Substitutions in a nanobody against a small acid-soluble spore protein

The starting design is a nanobody (VHH) of 122 residues: QVQLVESGGGMVQPGGSLRLSCAASGFTLGIYFMSWVRRAPGKGPEWVSTISPVVDITYYADSVKGRFTISRDNAKNTLYLQMNSLKPEDTALYYCARTKLLRSGGYTFTHWGQGTQVTVSS

Its target is a small acid-soluble spore protein, or possibly one domain of it: MRKKKELTEAEKRDLAMKYEVAEELGLLEKVERYGWRGLTSRESGRIGGIMGTRKTAERKRTEADKVDRVDT

A model of the two together, with the target as the first chain:
């Protein structure tokens, strides 16, 4: 069986980013209620575009930088 | 309306353990970044731990690595913090927070609970 019960590290980060971008665009409630298929092609395209931009920017910080400092 | 309610705090001796819970309502906890943040007396907020949406990637402050474990139960819509090997410096009000990842590399917290007190002393 090739089914995977586990994603690669890259796939996990991409999936986490997808939810993050949906929240920033105000779409996460729609995803929560209707699933990803509930988004229009335009909405899905916006998410994909922002994800592509963020991956290209390469997060110039390590994973440690990502979680190092959190103040509110 | 988003609501977060922390519980499970108390007094414990150094070396002891506690498990904190955070019951979420009004949103699906499992699709958001969620964090524990603590505030010691006379100090500002200190980030403790974060768990990612869906895939449960976990992150910890250096001061708690190896001693604390963040987790969640999506069926119960509840976040947890297992705290082992507690030290007096862990004494604080512990908050569960819905978290947003900043592009600059930090976190911001959009919703908070009331906090649950943890006191570690002999």
């Amino acid at each position: 069986m090739r089914k995977k019960k586990e994603l690669t590290e890259a796939e996990k980060r991409d999936l986490a980013m997808k939810y993050e971008v949906a929240e920033e665009l105000g779409l996460l409630e729609k995803v929560e209620r209707y699933g990803w298929r509930g988004l229009t092609s335009r909405e899905s395209g916006r998410i994909g575009g922002i994800m592509g931009t963020r991956k290209t920017a390469e997060r110039k910080r390590t994973e440690a930088d990502k979680v190092d400092r959190v103040d509110t | 309306q988003v609501q977060l309610v922390e519980s499970g705090g108390g007094m414990v001796q150094p070396g002891g353990s506690l498990r904190l819970s955070c019951a979420a309502s009004g949103f699906t906890l499992g699709i958001y970044f969620m964090s524990w943040v603590r505030r010691a007396p006379g100090k500002g907020p200190e980030w403790v731990s974060t768990i990612s949406p869906v895939v449960d990637i976990t992150y910890y402050a250096d001061s708690v690595k190896g001693r604390f474990t963040i987790s969640r139960d999506n069926a119960k819509n509840t976040l947890y913090l297992q705290m082992n090997s507690l030290k007096p410096e862990d004494t604080a009000l512990y908050y569960c927070a819905r978290t947003k990842l900043l592009r600059s590399g930090g976190y911001t917290f959009t919703h908070w609970g009331q906090g649950t007190q943890v006191t570690v002393s002999s």

All structures and binding effects here come from computation, not experiment. Residues are numbered sequentially along each chain, without an antibody numbering scheme.

The nanobody sits mainly against a helical, glutamate-rich stretch of the target. In CDR1, T28 hydrogen bonds to target E32, I31 lies against target Y19 and E32, Y32 meets target L28, and F33 meets target E20. In CDR2, P53 and V54 rest on target Y19, while V55 and I57 reach target K12. In CDR3, L101 touches target E20, and R103 forms a salt bridge with target E24 while lying near the like charge of target R54. Framework W47 contacts target V67. This design is the first lead, and each step is made from the current lead and compared with it.

1. Y32L+P53Y is predicted to weaken binding. In the lead, binder Y32 rests on target L28 and binder P53 on target Y19. The substitutions remove an aromatic ring from one loop and add one to the other, but the variant cannot be placed reliably, so its contacts cannot show which change is responsible.

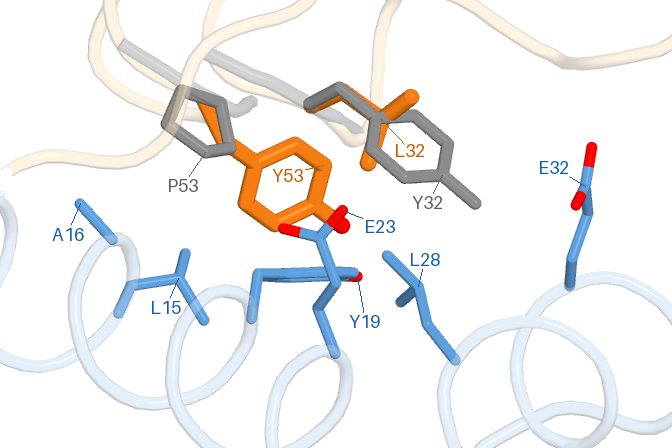
Y32L+P53Y is laid onto the earlier pose near target Y19, E23 and L28, with old side chains in gray, new ones in orange and target residues in blue. Each close-up shows one of several predicted models, with close polar atoms joined by dashes; a bond that most other predictions lack is treated as absent in the text.

2. L101R+F109Y is predicted to strengthen binding greatly. The pose shifts, and binder R101 keeps leucine's contact with target E20 while adding a salt bridge to it. Binder F109 only grazes target V70, and Y109 finds no steady partner. Pairing a positive side chain with an acidic patch is the likelier explanation, although this step cannot separate the substitutions. Both are carried forward.

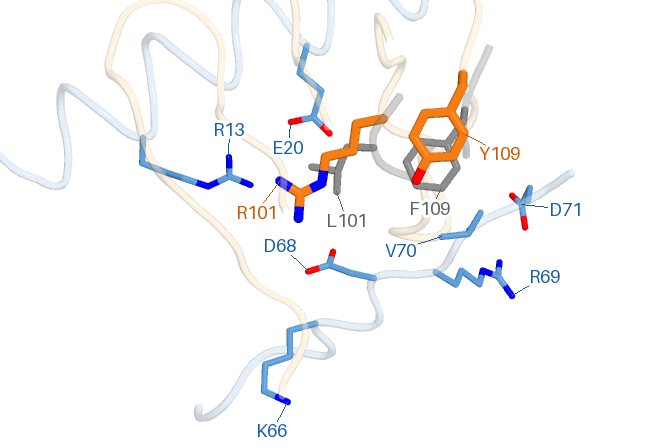
L101R+F109Y is shown with target residues including E20, K66 and V70.

3. F27I is expected to weaken binding. Either side chain at this CDR1 position only brushes target E32. Contacts even appear elsewhere, including a salt bridge from binder R98 to target E23, so the contacts do not explain the loss. The lead keeps F27.

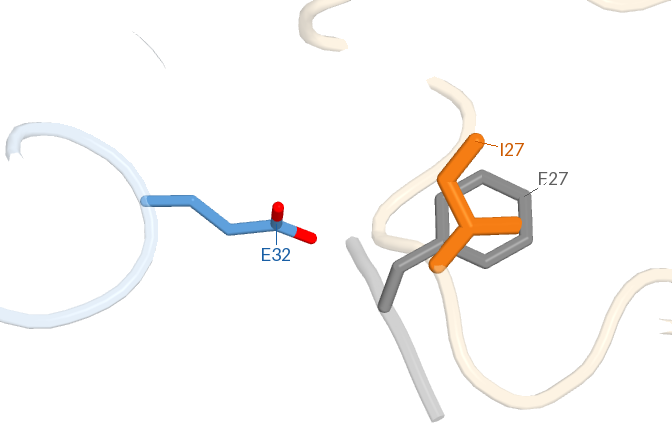
F27I is shown beside target E32.

4. With Y32M+S104Y, predicted binding weakens sharply. In the current lead, binder Y32 lies against target E23 and L28 and hydrogen bonds to target E32; methionine retains only the E23 contact. Binder T28 also loses its backbone hydrogen bond to target E32, and binder R98 its salt bridge with target E29. Binder Y104 skims target R61 and D65, where serine has no steady contact. Disturbed CDR1 anchoring is a plausible cause, but Y104 may contribute.

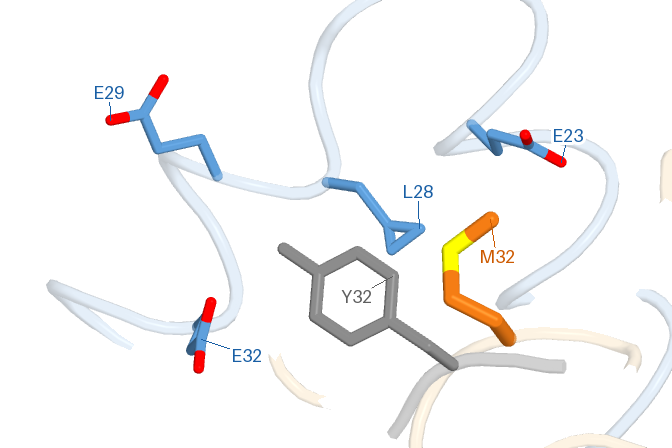
Y32M is shown among target E23, L28, E29 and E32.

5. Y32D+P53E is predicted to weaken binding greatly. The binder's tyrosine against target E23, L28 and E32 and its proline against target Y19 both become acidic, and no dependable pose emerges. Repulsion from the nearby target glutamates is a reasonable inference, though no new contacts are available to support it.

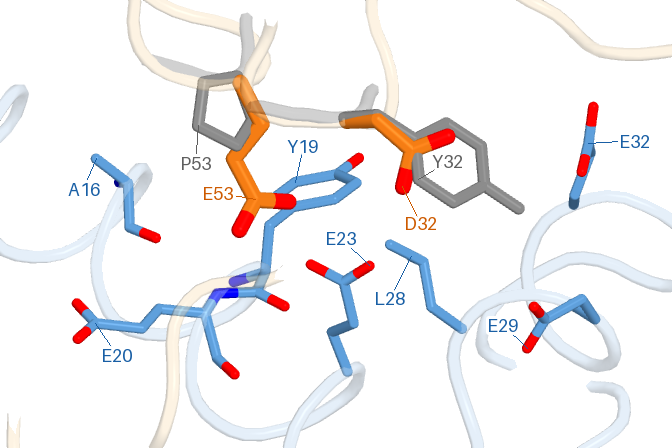
Y32D+P53E is laid onto the earlier pose near target Y19, E20, E23 and E32.

6. T99V strengthens predicted binding. Valine replaces threonine's hydroxyl with a methyl group, and both residues make only marginal contact with target E23. The benefit therefore seems indirect. As the pose shifts, binder F33 and P53 reach target A16, binder I57 reaches target R13, and binder R103 is no longer close to target R54. Although binder Y32 loses its hydrogen bond to target E32, V99 joins the lead.

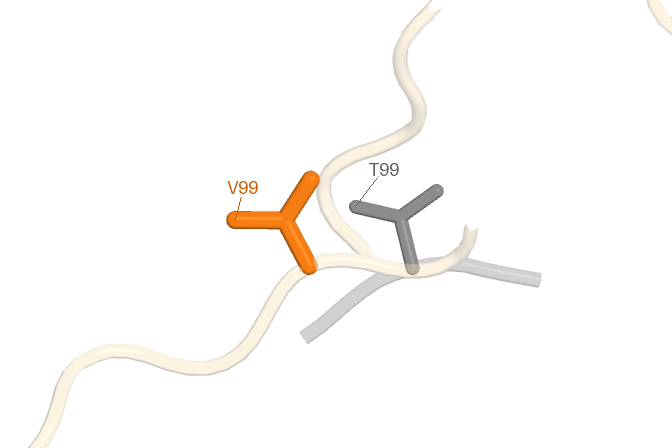
T99V is shown with no target residue close enough to be drawn.

7. V54L+V55Y is expected to weaken binding severely. In the lead, binder V54 fits against target L15 and Y19, and binder V55 against target K12 and L15. Both replacements are larger, and the variant has no reliable placement. This surface may favor compact side chains, but neither substitution is tested alone.

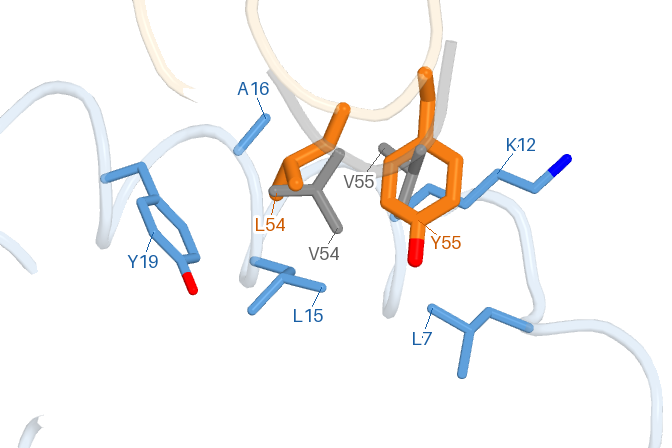
V54L+V55Y is shown with target L7, K12, L15, A16 and Y19.

8. For T28R+P53Y, the prediction is much weaker binding. Binder R28 keeps the backbone hydrogen bond to target E32 but lacks threonine's additional bond. Where binder P53 touches target A16 and Y19, Y53 spans target Y19, E20, E23 and L28 and hydrogen bonds to E23. The pose shifts, and binder F33 loses contact with target A16 and E20. Richer contacts at one position evidently need not improve the whole design, and either substitution could underlie the loss.

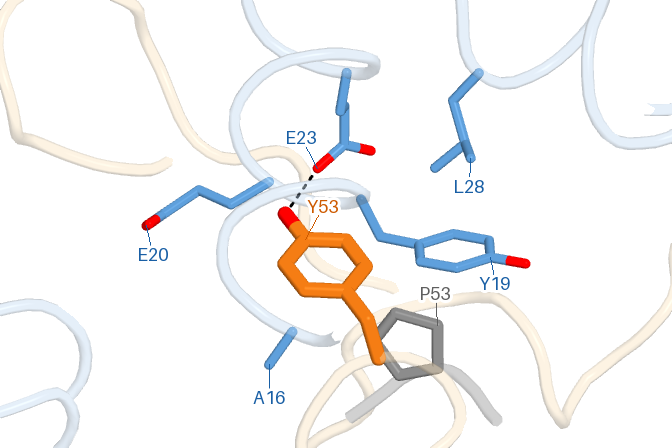
P53Y is shown with target A16, Y19, E20, E23 and L28.

9. F33R+P53Y is predicted to strengthen binding. Binder Y53 again spreads across target Y19, E20, E23 and L28, with a hydrogen bond to E23. Binder R33 gives up phenylalanine's contacts with target A16 and E20 and has no steady partner. In the shifted pose, binder Y32 regains its hydrogen bond to target E32, and binder W47 meets target V67. Comparison with steps 1 and 8 suggests that the substitution accompanying P53Y matters. Both R33 and Y53 are carried forward.

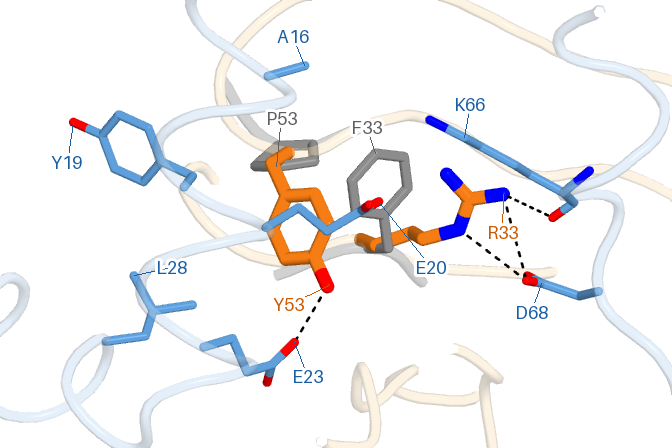
F33R+P53Y is shown with target residues including Y19, E20, E23, L28 and D68.

10. Y53I+R101Y weakens predicted binding greatly. It removes the binder's broadly engaged Y53 ring along with R101, which in the lead forms a salt bridge with target E20 and a backbone hydrogen bond to target E23. The variant yields no trustworthy pose. Losing both partners of the acidic patch probably matters, but their shares cannot be separated here.

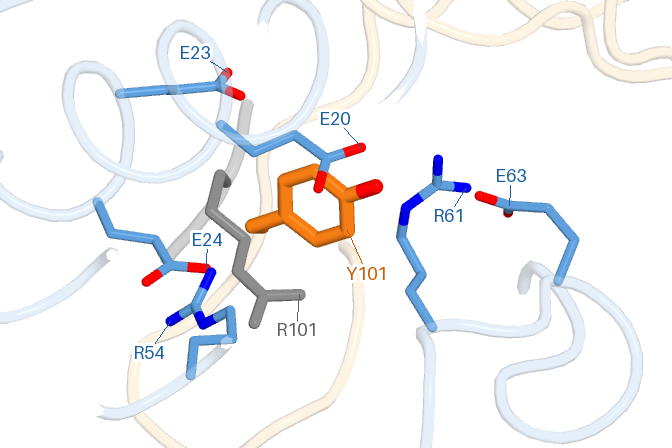
R101Y is shown with target residues including E20, E23, E24 and R54.

11. R101L, a return to the starting residue, is predicted to weaken binding. Leucine still touches target E20, but the salt bridge, the backbone hydrogen bond to target E23 and the packing against target E23 and E24 all disappear. Binder Y107 also loses its hold on target E20. This single substitution isolates the value of R101, which probably comes from its length and positive charge.

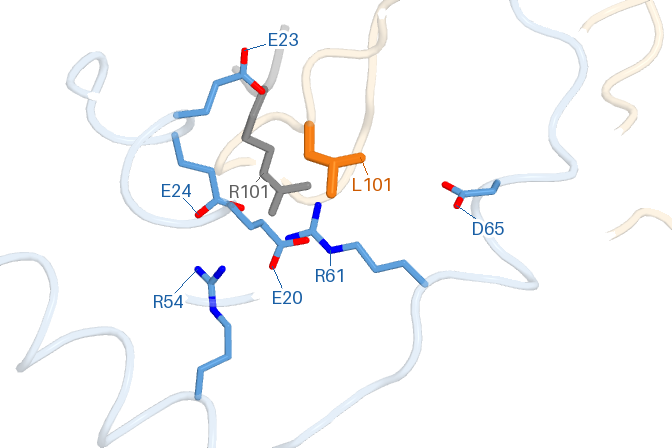
R101L is shown near target E20, E23, E24 and R54.

12. Y53P, which restores the starting proline, is expected to weaken binding. Proline touches target A16, Y19 and E20, but does not reach target E23 or L28 and has no hydroxyl for hydrogen bonding. Binder R101 also loses its salt bridge with target E20. Because binder R33 is still present, the comparison shows that tyrosine itself contributes in this lead.

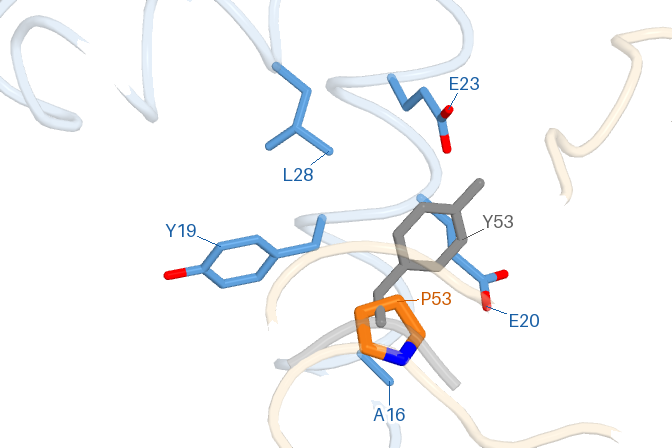
Y53P is shown among target A16, Y19, E20, E23 and L28.

13. V54M+Y59R leaves predicted binding about the same. Binder M54 keeps valine's contacts with target L15 and Y19. Binder R59 loses tyrosine's contact with target E63, and binder W47 parts from target V67. Unless opposing effects cancel, these contacts are dispensable and position 54 accepts a longer, flexible side chain, so size at 54 alone is a poor explanation for step 7. The current lead stays.

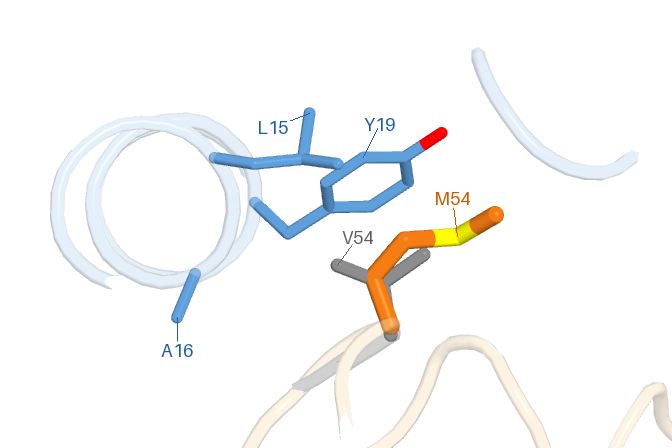
V54M is shown against target L15, A16 and Y19.

14. With Y32Q+R103N, binding is predicted to weaken. Binder Y32 contacts target L28 and hydrogen bonds to target E32, whereas glutamine only grazes target E23 and L28. Binder position 103 is at the margin of the interface near target E24 both before and after. The contacts point toward the lost tyrosine, although removing a positive charge near an acidic surface could also cost something.

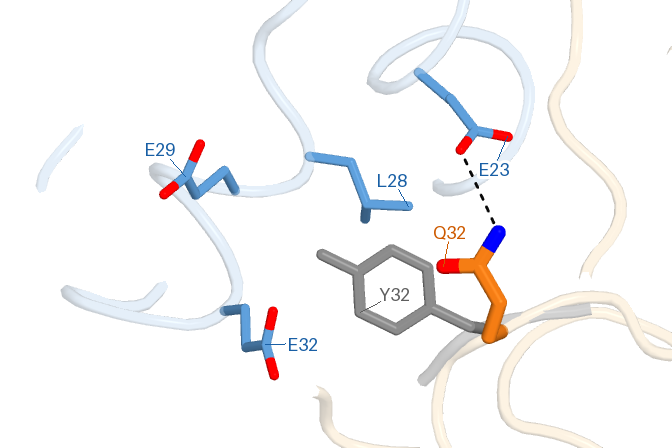
Y32Q is shown with target E23, L28, E29 and E32.

15. Y32K+Y107V is predicted to weaken binding sharply. Binder K32 keeps the contact with target L28 but loses target E32, despite its complementary charge. Binder Y107 hydrogen bonds to target E20 and lies against target E20 and K66, whereas V107 meets only target D68. Binder R101 also loses its hold on target E23. The loss may reflect the removal of hydrogen-bonding rings from both CDR1 and CDR3.

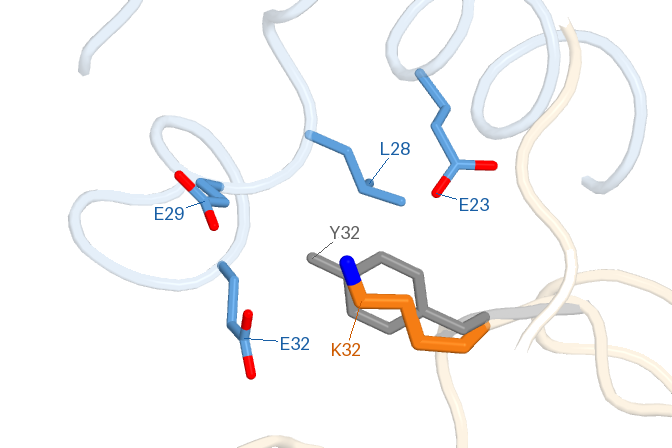
Y32K is shown near target E23, L28, E29 and E32.

16. Y53F+Y107R weakens computed binding. Binder F53 preserves the ring's packing and adds target A16, but cannot make the hydrogen bond to target E23. Binder R107 has no steady contact in place of tyrosine's with target E20 and K66, and binder R101 again loses target E23. Either substitution could be responsible, so the worth of the Y53 hydroxyl remains uncertain.

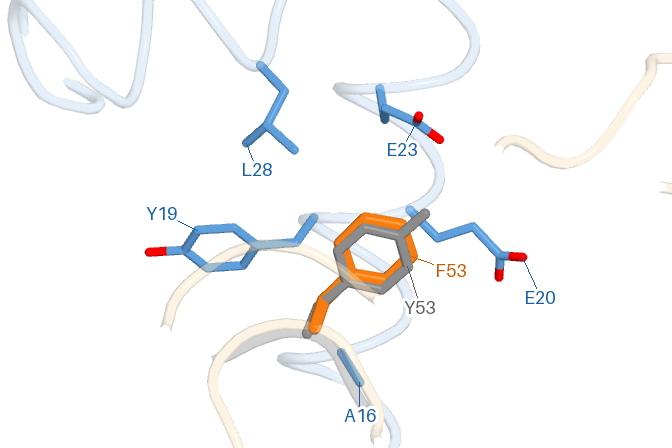
Y53F is shown with target A16, Y19, E20, E23 and L28.

17. Y32L is predicted to weaken binding. Leucine only brushes target E23 and L28, giving up tyrosine's firmer packing and its hydrogen bond to target E32. Binder Y53 also loses target L28, and binder W47 loses target V67. Tested alone, this substitution suggests that hydrophobicity is not enough at position 32, where tyrosine offers both a broad ring and a polar tip.

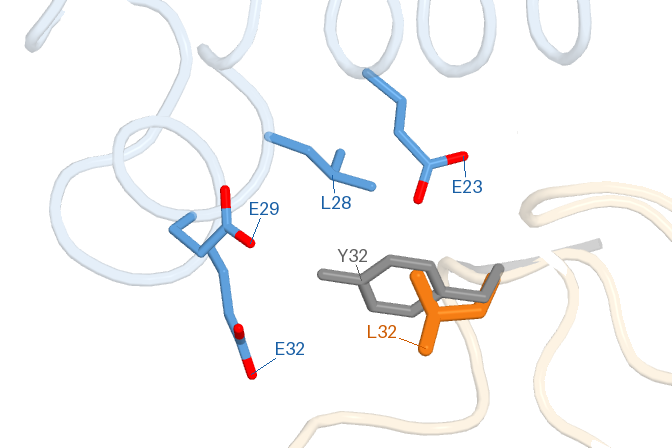
Y32L is shown among target E23, L28, E29 and E32.

The best design overall is the lead from step 9, which carries F33R+P53Y+T99V+L101R+F109Y. Its interface is modelled with confidence, and it is predicted to bind far more strongly than the starting design.

Its sequence is: QVQLVESGGGMVQPGGSLRLSCAASGFTLGIYRMSWVRRAPGKGPEWVSTISYVVDITYYADSVKGRFTISRDNAKNTLYLQMNSLKPEDTALYYCARVKRLRSGGYTYTHWGQGTQVTVSS

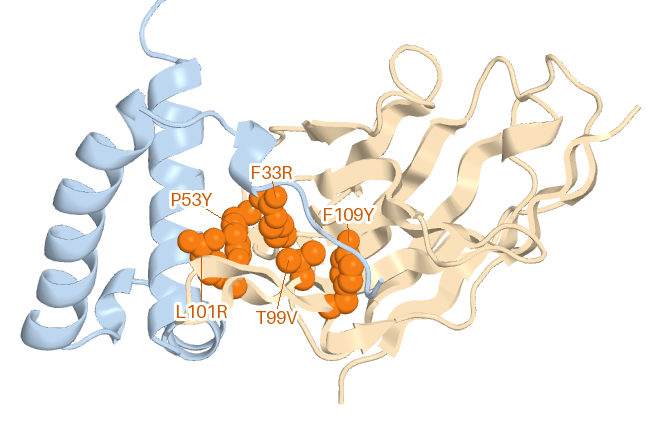
The whole final complex is shown with the target in pale blue, the binder in pale orange and the side chains that differ from the start as orange spheres.

The predictions favor a binder that meets the target's glutamates with side chains able both to pack and to form polar bonds. The clearest preferences, each supported by a single substitution, are binder R101 against target E20, E23 and E24; binder Y53 across target Y19, E20, E23 and L28; and binder Y32 against target L28 and E32. Binder T28 and Y107 hydrogen bond to target E32 and E20 respectively and appear worth keeping, although they are changed only in pairs.

Around this center, the favored design places aliphatic binder residues I31, V54, V55 and I57 along the target surface running from K12 through L15 to Y19. The predictions also prefer valine to threonine at binder position 99 and phenylalanine to isoleucine at 27, despite little direct contact. Binder R33 and Y109 are retained without separate evidence of benefit.

The predictions argue against replacing the binder tyrosines at 32 and 53, especially with a pair of acidic residues, against removing the arginine at 101, and against enlarging 54 and 55 together. Nor do they reward positive charge everywhere: variants carrying R28, K32 or R107 all lose predicted binding. Added charge is best supported at binder position 101, where it reaches a specific acidic partner.